# Mutating a nanobody against a barstar domain-containing protein

The target is a barstar (barnase inhibitor) domain-containing protein from Oxalobacteraceae.

Target sequence, possibly a single domain: MKTYQLDCSQISLEDHFWQLYLETVRPDGAEYFGRNLSAFRDAVSGGGPGWPGECRITVVNTENLQRREEQFFSGFQRIARELAEYSGVSIVFE

Starting nanobody, numbered sequentially along the chain: QVQLQESGGGLVQPGGSLRLSCAASGSVSSILFMGWYRQPPGKQREWVATINKIGRTSYADSVKGRFAISRDNAKNTVYLQMNDLKPEDTAVYYCNAGVGSEKSWGQGTQVTVSS

Predicted complex (target, then binder):
């Protein structure tokens, strides 16, 4: 099973987070990925553009992102919890 | 190793309906999701609809309200019910399935919506 680390130490905005995701994971269909939470949910749960395959993703150093993009970060955490039961993608926050 | 076989494509008038089928065989217990992409003439393949392991469905905005994906677990078959078809729905429709870190694809079935 593949593992990825998303180090958010230099990340304070949603679009920068998506860029980090795409550069780190290099998922199938990356050039067509919609760069939003809905697109991410579709990718992970249903194999749309941006699907990372079966994997574990560790997200670290999220203080700036959480402060600057509170609504986005809360939504991402909610989606991560939802996906844990059926998607083959485990997302852990440290 | 999952093999996918599509059927149900054809020629239909605008406003008409078609039902596509995709039968899965092989290591079917490993499937995380099944769904449909389509490739319109001269365009890149685009996502249409997915149904996952727990039965959650998702749709591209262009087909919401008109297309419905469903699954028959006893037959390992996924269906795409396409209603109110429009000329822009003309495409080769491909079934896919997600297994591990890869997608399996069918050979495609042609849908043509023409007046």
């Amino acid at each position: 099973m593949k593992t990825y680390q998303l180090d958010c130490s230099q990340i304070s905005l949603e679009d920068h987070f998506w860029q980090l995701y795409l550069e780190t994971v290099r998922p199938d269909g990356a050039e067509y990925f919609g760069r939003n939470l809905s697109a991410f949910r579709d990718a992970v749960s249903g194999g749309g553009p941006g699907w990372p395959g079966e994997c574990r993703i560790t997200v670290v150093n999220t203080e700036n992102l959480q402060r600057r993009e509170e609504q986005f970060f809360s939504g991402f955490q909610r989606i991560a919890r939802e996906l844990a039961e059926y998607s083959g993608v485990s997302i852990v926050f440290e | 190793q999952v093999q996918l076989q599509e059927s149900g494509g054809g020629l239909v008038q605008p406003g008409g309906s078609l039902r596509l089928s995709c039968a899965a065989s092989g290591s079917v217990s490993s499937i995380l999701f099944m769904g449909w992409y389509r490739q319109p003439p001269g365009k890149q393949r685009e996502w249409v609809a997915t149904i996952n392991k727990i039965g959650r469905t998702s749709y591209a905005d262009s087909v919401k309200g008109r297309f419905a994906i469903s699954r028959d677990n006893a037959k390992n078959t996924v269906y795409l019910q396409m209603n109110d078809l429009k000329p822009e729905d003309t495409a080769v429709y491909y079934c896919n399935a997600g297994v591990g870190s890869e997608k399996s694809w069918g050979q495609g079935t042609q849908v043509t919506v023409s007046s």

Every structure and binding effect described here is a computed prediction, and none has been measured.

## Round 1: E102->R

With E102->R in the nanobody's CDR3, predicted binding is essentially unchanged. Glutamate only grazes the target's W51, and arginine does the same. Reversing the charge probably matters little because neither side chain engages the target closely. The starting design remains the parent.

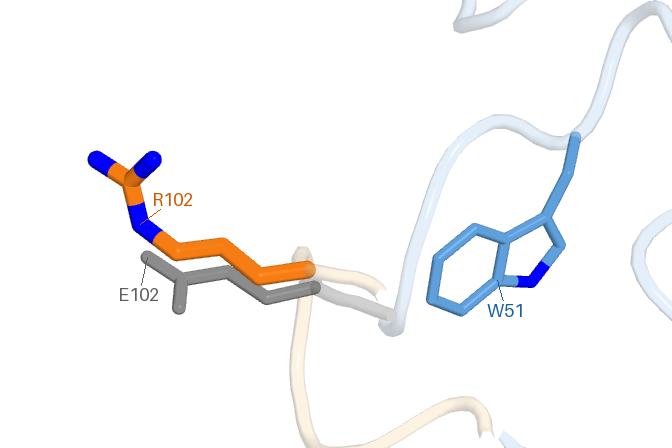
E102->R near the target's W51, with the old side chain in gray, the new one in orange and the target in blue. Dashes in these pictures mark polar contacts in a single prediction; the text goes by what most predictions agree on, which may be fewer bonds.

## Round 2: F33->S

F33->S, in CDR1, is predicted to diminish binding. Phenylalanine rests against the target's G46, G47 and W51, while the serine variant cannot be placed reliably. Glycines leave their backbone exposed for a flat ring to cover, and serine is probably too small to do that job. The parent keeps F33.

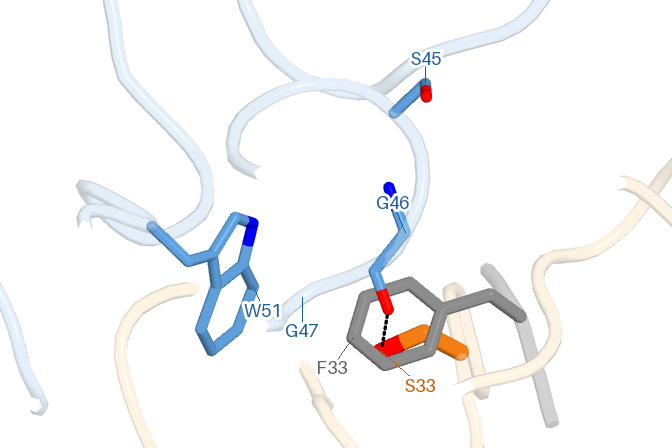
F33->S beside the target's S45, G46, G47 and W51.

## Round 3: G100->L

Predicted affinity falls sharply with G100->L in CDR3. The glycine makes a backbone-to-backbone hydrogen bond with the target's E54, and with leucine the binding geometry becomes uncertain. Such a close approach of two main chains may leave no room for a side chain, so glycine stays.

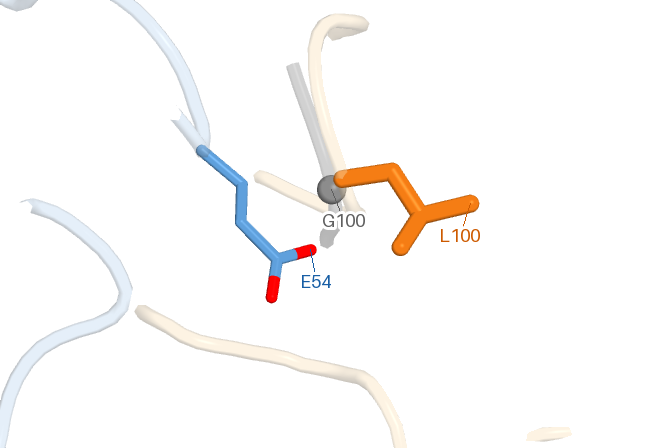
G100->L next to the target's E54.

## Round 4: F33->W

F33->W is predicted to be harmless, though no real improvement. Tryptophan covers the target's G46, G47 and W51 just as phenylalanine does, suggesting that either aromatic ring suits this surface.

Elsewhere, the nanobody's S101 gains a hydrogen bond to the target's E54 backbone, while its K103 loses both hydrogen bonding and packing with the target's G47. These shifts may offset each other. The mutation is not kept.

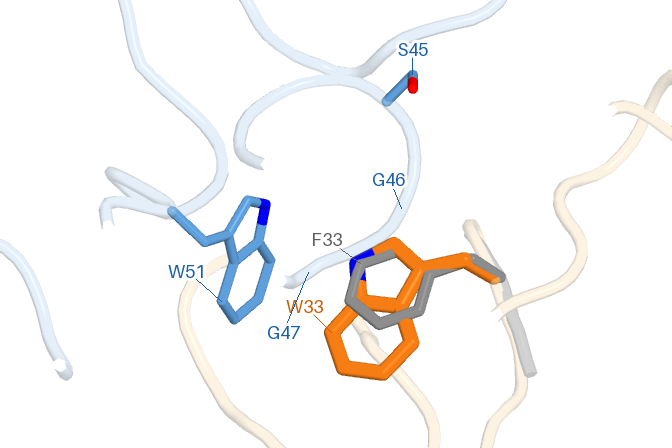
F33->W with the target's S45, G46, G47 and W51.

## Round 5: N52->S

In CDR2, N52->S makes predicted binding weaker. Asparagine lies against the target's Y86, whereas the serine variant has no dependable modelled position. The shorter side chain may fall short of the tyrosine ring. The parent retains N52.

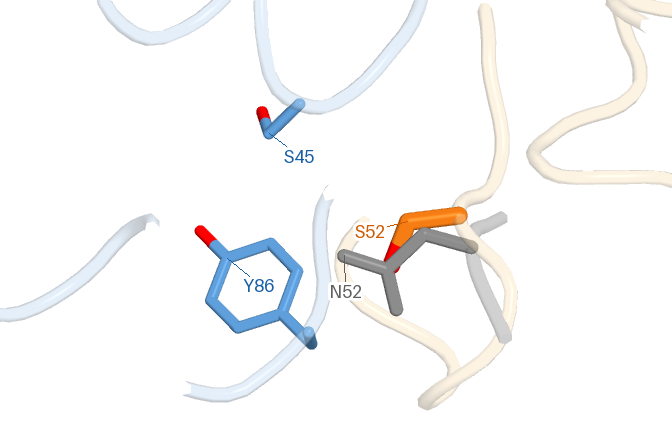
N52->S near the target's S45 and Y86.

## Round 6: S101->R

S101->R, in CDR3, is predicted to boost binding greatly. Serine only brushes the target's W51, G53 and E54. Arginine packs against the target's K2 and E54, and hydrogen-bonds to Y4 and to the backbone of P52 and E54.

Its long stem offers packing surface, and its guanidinium tip can donate hydrogen bonds in several directions. That combination probably turns a loose contact into an anchor. This variant becomes the parent.

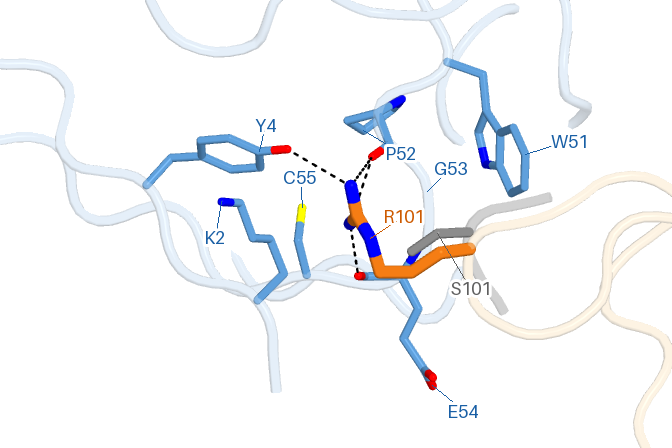
S101->R among the target's K2, Y4, W51, P52, G53, E54 and C55.

## Round 7: F33->M

Against the new parent, predicted binding is much weaker with F33->M. Phenylalanine's contacts with the target's G46, G47 and W51 give way to an unsettled arrangement. Methionine is hydrophobic and fairly large, but flexible and ringless, so a greasy side chain alone seems insufficient. F33 stays.

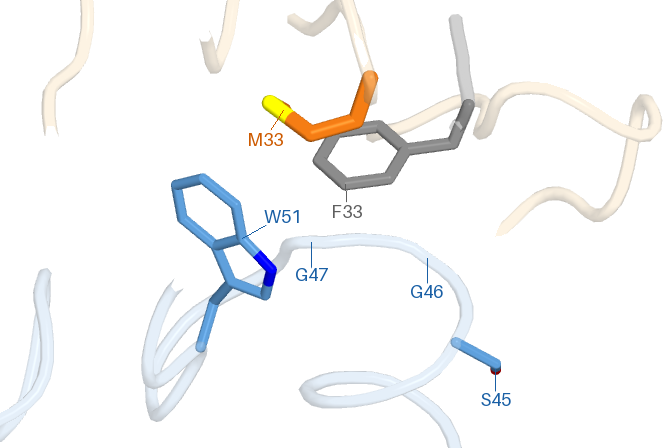
F33->M facing the target's S45, G46, G47 and W51.

## Round 8: N52->S

N52->S, now made alongside R101, is predicted to be harmful. Serine settles against the target's S45, giving up the contact asparagine has with Y86. The nanobody's Y37 also loses its hydrogen bond to the target's G47 backbone, and its K103 stops packing against that glycine.

Serine fares worse in both backgrounds, which suggests that asparagine helps seat the nanobody. The mutation is dropped.

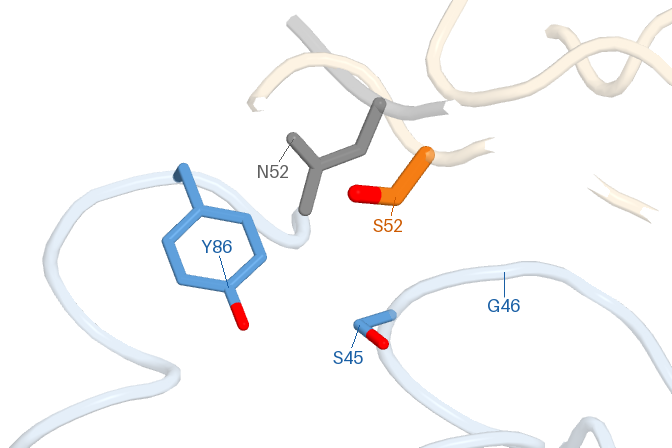
N52->S with the target's S45, G46 and Y86.

## Round 9: F33->Q

Predicted affinity falls steeply with F33->Q. No trustworthy placement emerges for glutamine where phenylalanine covers the target's G46, G47 and W51. Of the replacements tried here, only tryptophan holds up, pointing to a need for a broad aromatic face. The parent is unchanged.

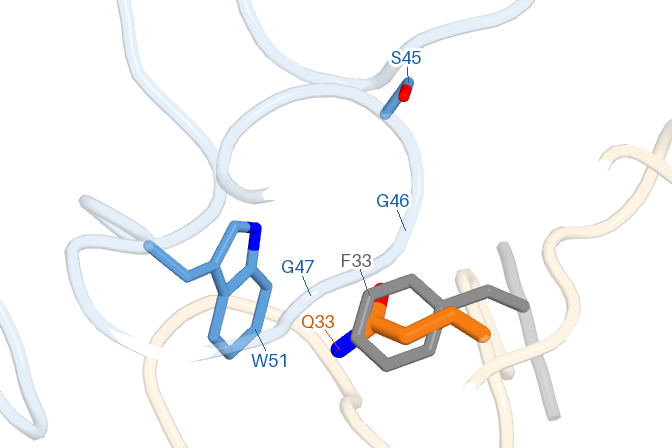
F33->Q beside the target's S45, G46, G47 and W51.

## Round 10: G100->W

G100->W is predicted to diminish binding severely. As with leucine, the model no longer finds a clear binding geometry in place of glycine's backbone hydrogen bond to the target's E54. Both substitutes are bulky, so crowding is a plausible cause, although the loop may also need glycine's flexibility. G100 is retained.

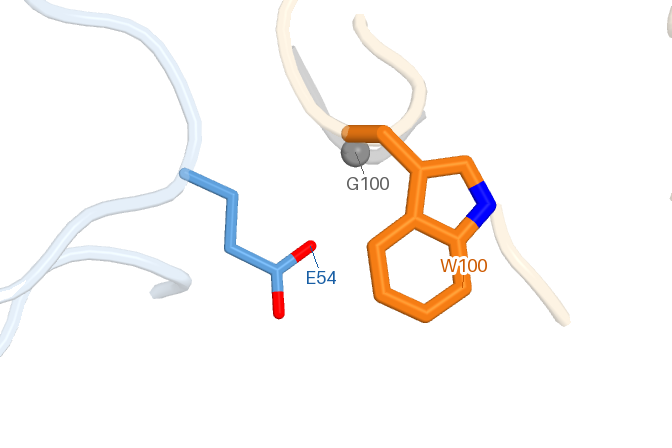
G100->W next to the target's E54.

## Round 11: Y59->W

Y59->W, in CDR2, leaves predicted affinity about where it was. Neither ring makes a lasting contact with the target, so the extra aromatic surface has nothing obvious to act on. The nanobody's K53 does move against the target's Y86, without a clear benefit. The parent keeps Y59.

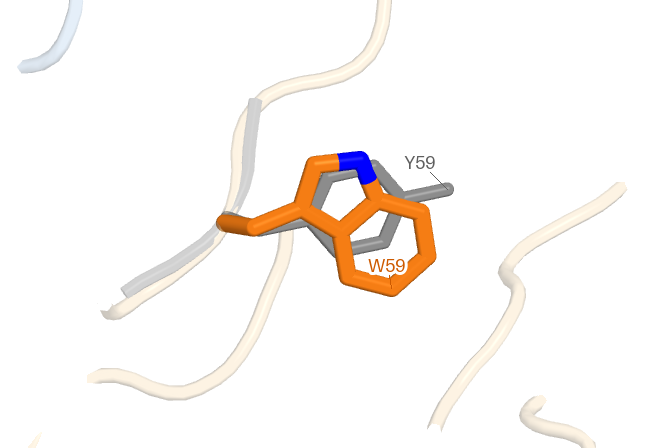
Y59->W, with no target residue close enough to be drawn.

## Round 12: R101->H

R101->H is predicted to be very harmful. Histidine still touches the target's K2, but loses arginine's packing with E54 and its hydrogen bonds to Y4 and the P52 and E54 backbone. The salt bridge from the nanobody's R56 to the target's E82 disappears too.

Histidine is shorter and usually uncharged, and probably cannot reach the same spread of partners. R101 stays.

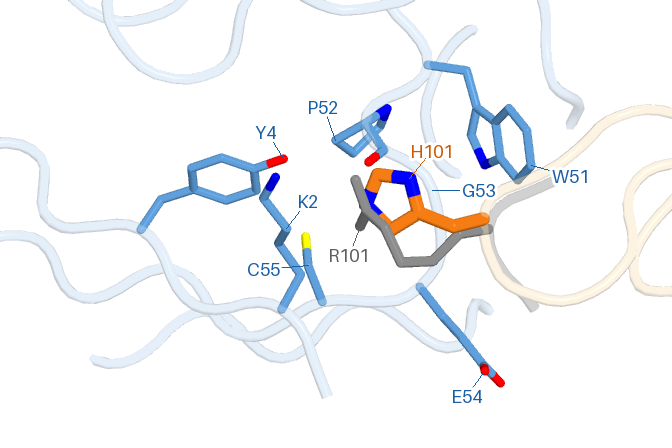
R101->H among the target's K2, Y4, W51, P52, G53, E54 and C55.

## Round 13: K103->R

Predicted binding is stronger with K103->R in CDR3. Both residues form a salt bridge with the target's D28, hydrogen-bond to the G47 backbone, and pack against G47 and W51. Elsewhere, the nanobody's N52 gains a hydrogen bond to the target's S45 backbone.

Arginine's flat, charged tip may serve the same partners with better geometry, though the contacts at this position do not themselves explain the gain. The mutation joins R101 in the new parent.

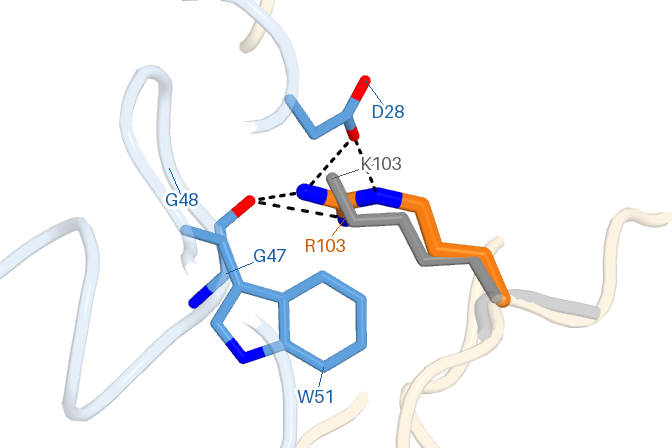
K103->R with the target's D28, G47, G48 and W51.

## Round 14: K53->Y

With K53->Y in CDR2, predicted affinity falls a long way. Lysine only skims the target's Y86, while tyrosine packs against it, so the contacts do not account for the loss. Closer packing need not make a better design, and the parent keeps K53.

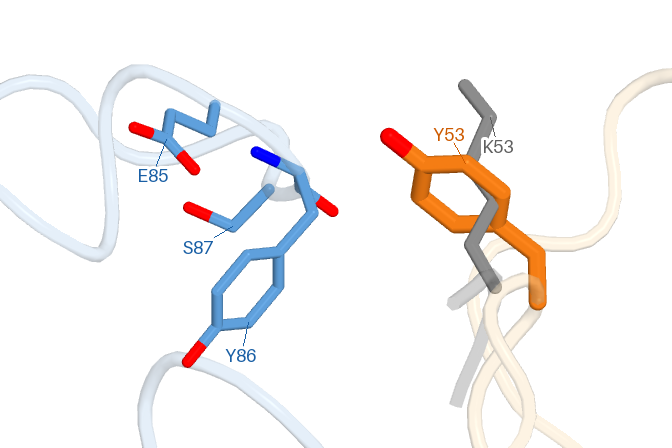
K53->Y near the target's E85, Y86 and S87.

## Round 15: K53->L

K53->L is predicted to diminish binding. Leucine, like lysine, makes only glancing contact with the target's Y86, which leaves the outcome unexplained. Both leucine and tyrosine remove a positive charge and add hydrophobic bulk, so lysine's charge or its ease in water may matter. K53 stays.

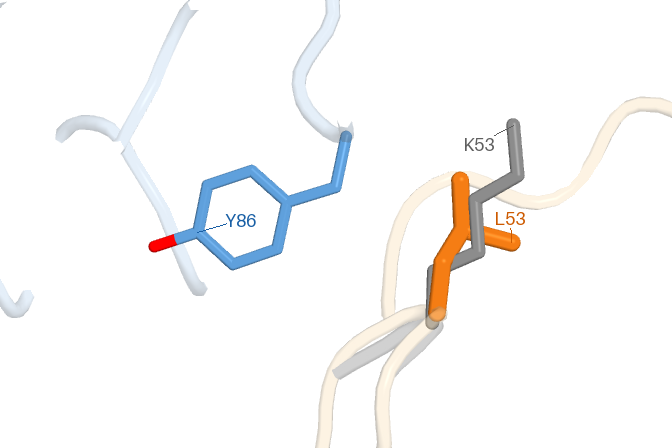
K53->L beside the target's Y86.

## Round 16: T50->A

T50->A, in CDR2, is predicted to be helpful. Threonine packs against the target's G46 and hydrogen-bonds to its backbone, whereas alanine keeps only the packing. The nanobody's N52 and S58 also lose their hydrogen bonds to the target's S45 backbone and D42, respectively, while its K53 now rests against the target's Y86.

A gain despite these losses suggests that a smaller side chain fits more comfortably against G46, though the contacts alone cannot establish this. The variant becomes the parent.

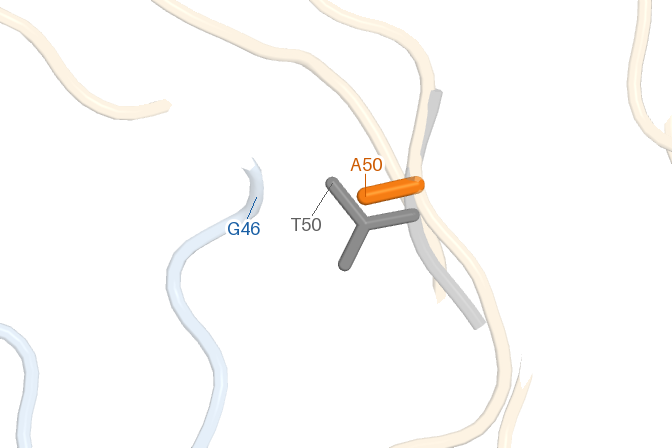
T50->A against the target's G46.

## Round 17: R101->F

Predicted binding is far weaker with R101->F. Phenylalanine lies against the target's G53, but gives up arginine's packing with K2 and E54 and its hydrogen bonds to Y4, P52 and E54. The ring has no hydrogen-bond donors. Together with serine and histidine, it suggests that this site needs both reach and a donor-rich tip. The parent retains R101.

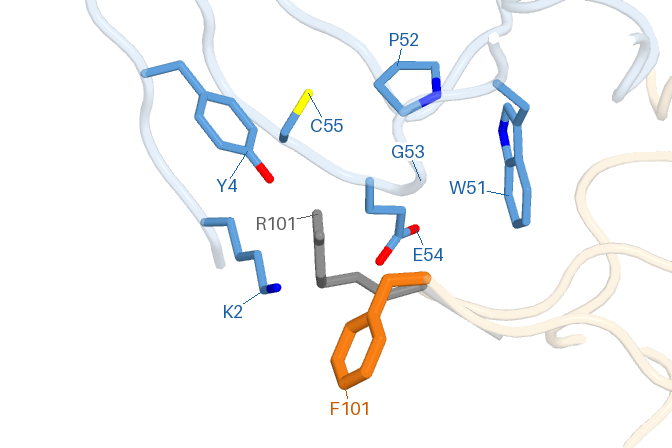
R101->F among the target's K2, Y4, W51, P52, G53, E54 and C55.

## The resulting design

The best design carries T50->A + S101->R + K103->R. Its predicted binding is much stronger than that of the starting nanobody, and its interface is modelled with confidence.

Final sequence: QVQLQESGGGLVQPGGSLRLSCAASGSVSSILFMGWYRQPPGKQREWVAAINKIGRTSYADSVKGRFAISRDNAKNTVYLQMNDLKPEDTAVYYCNAGVGRERSWGQGTQVTVSS

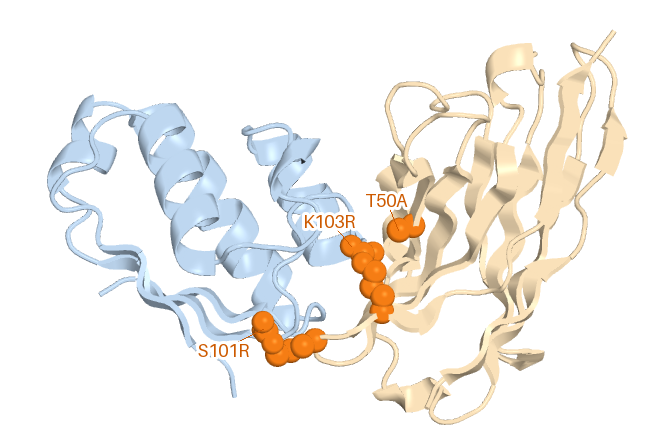
The final complex, with the target in pale blue, the nanobody in pale orange and the mutated side chains as orange spheres.

## What this target wants from a binder

The predictions favor a binder that fits closely around the target's glycine-rich stretch from G46 to W51. That means an aromatic ring, phenylalanine or tryptophan, at nanobody position 33, and alanine over threonine at 50. The framework's Y37, Q44 and W47 also contact the target, at G47, Y32 and the D42/G48/P49 patch respectively, but none is tested by mutation.

In CDR3, the predictions favor glycine at 100 for backbone pairing with the target's E54. Arginine at 101 brings the largest predicted gain, reaching the target's K2, Y4, P52 and E54, and arginine at 103 bridges to the target's D28. In CDR2, asparagine at 52 and lysine at 53 are preferred beside the target's Y86, with the untested I54 and R56 meeting the target's Y86 and E82.

The changes to avoid, by these predictions, are non-aromatic residues at 33, bulk at 100, shorter side chains at 101, serine at 52, and tyrosine or leucine at 53. The swaps tried at 59 and 102, which have little contact with the target, offer no predicted advantage.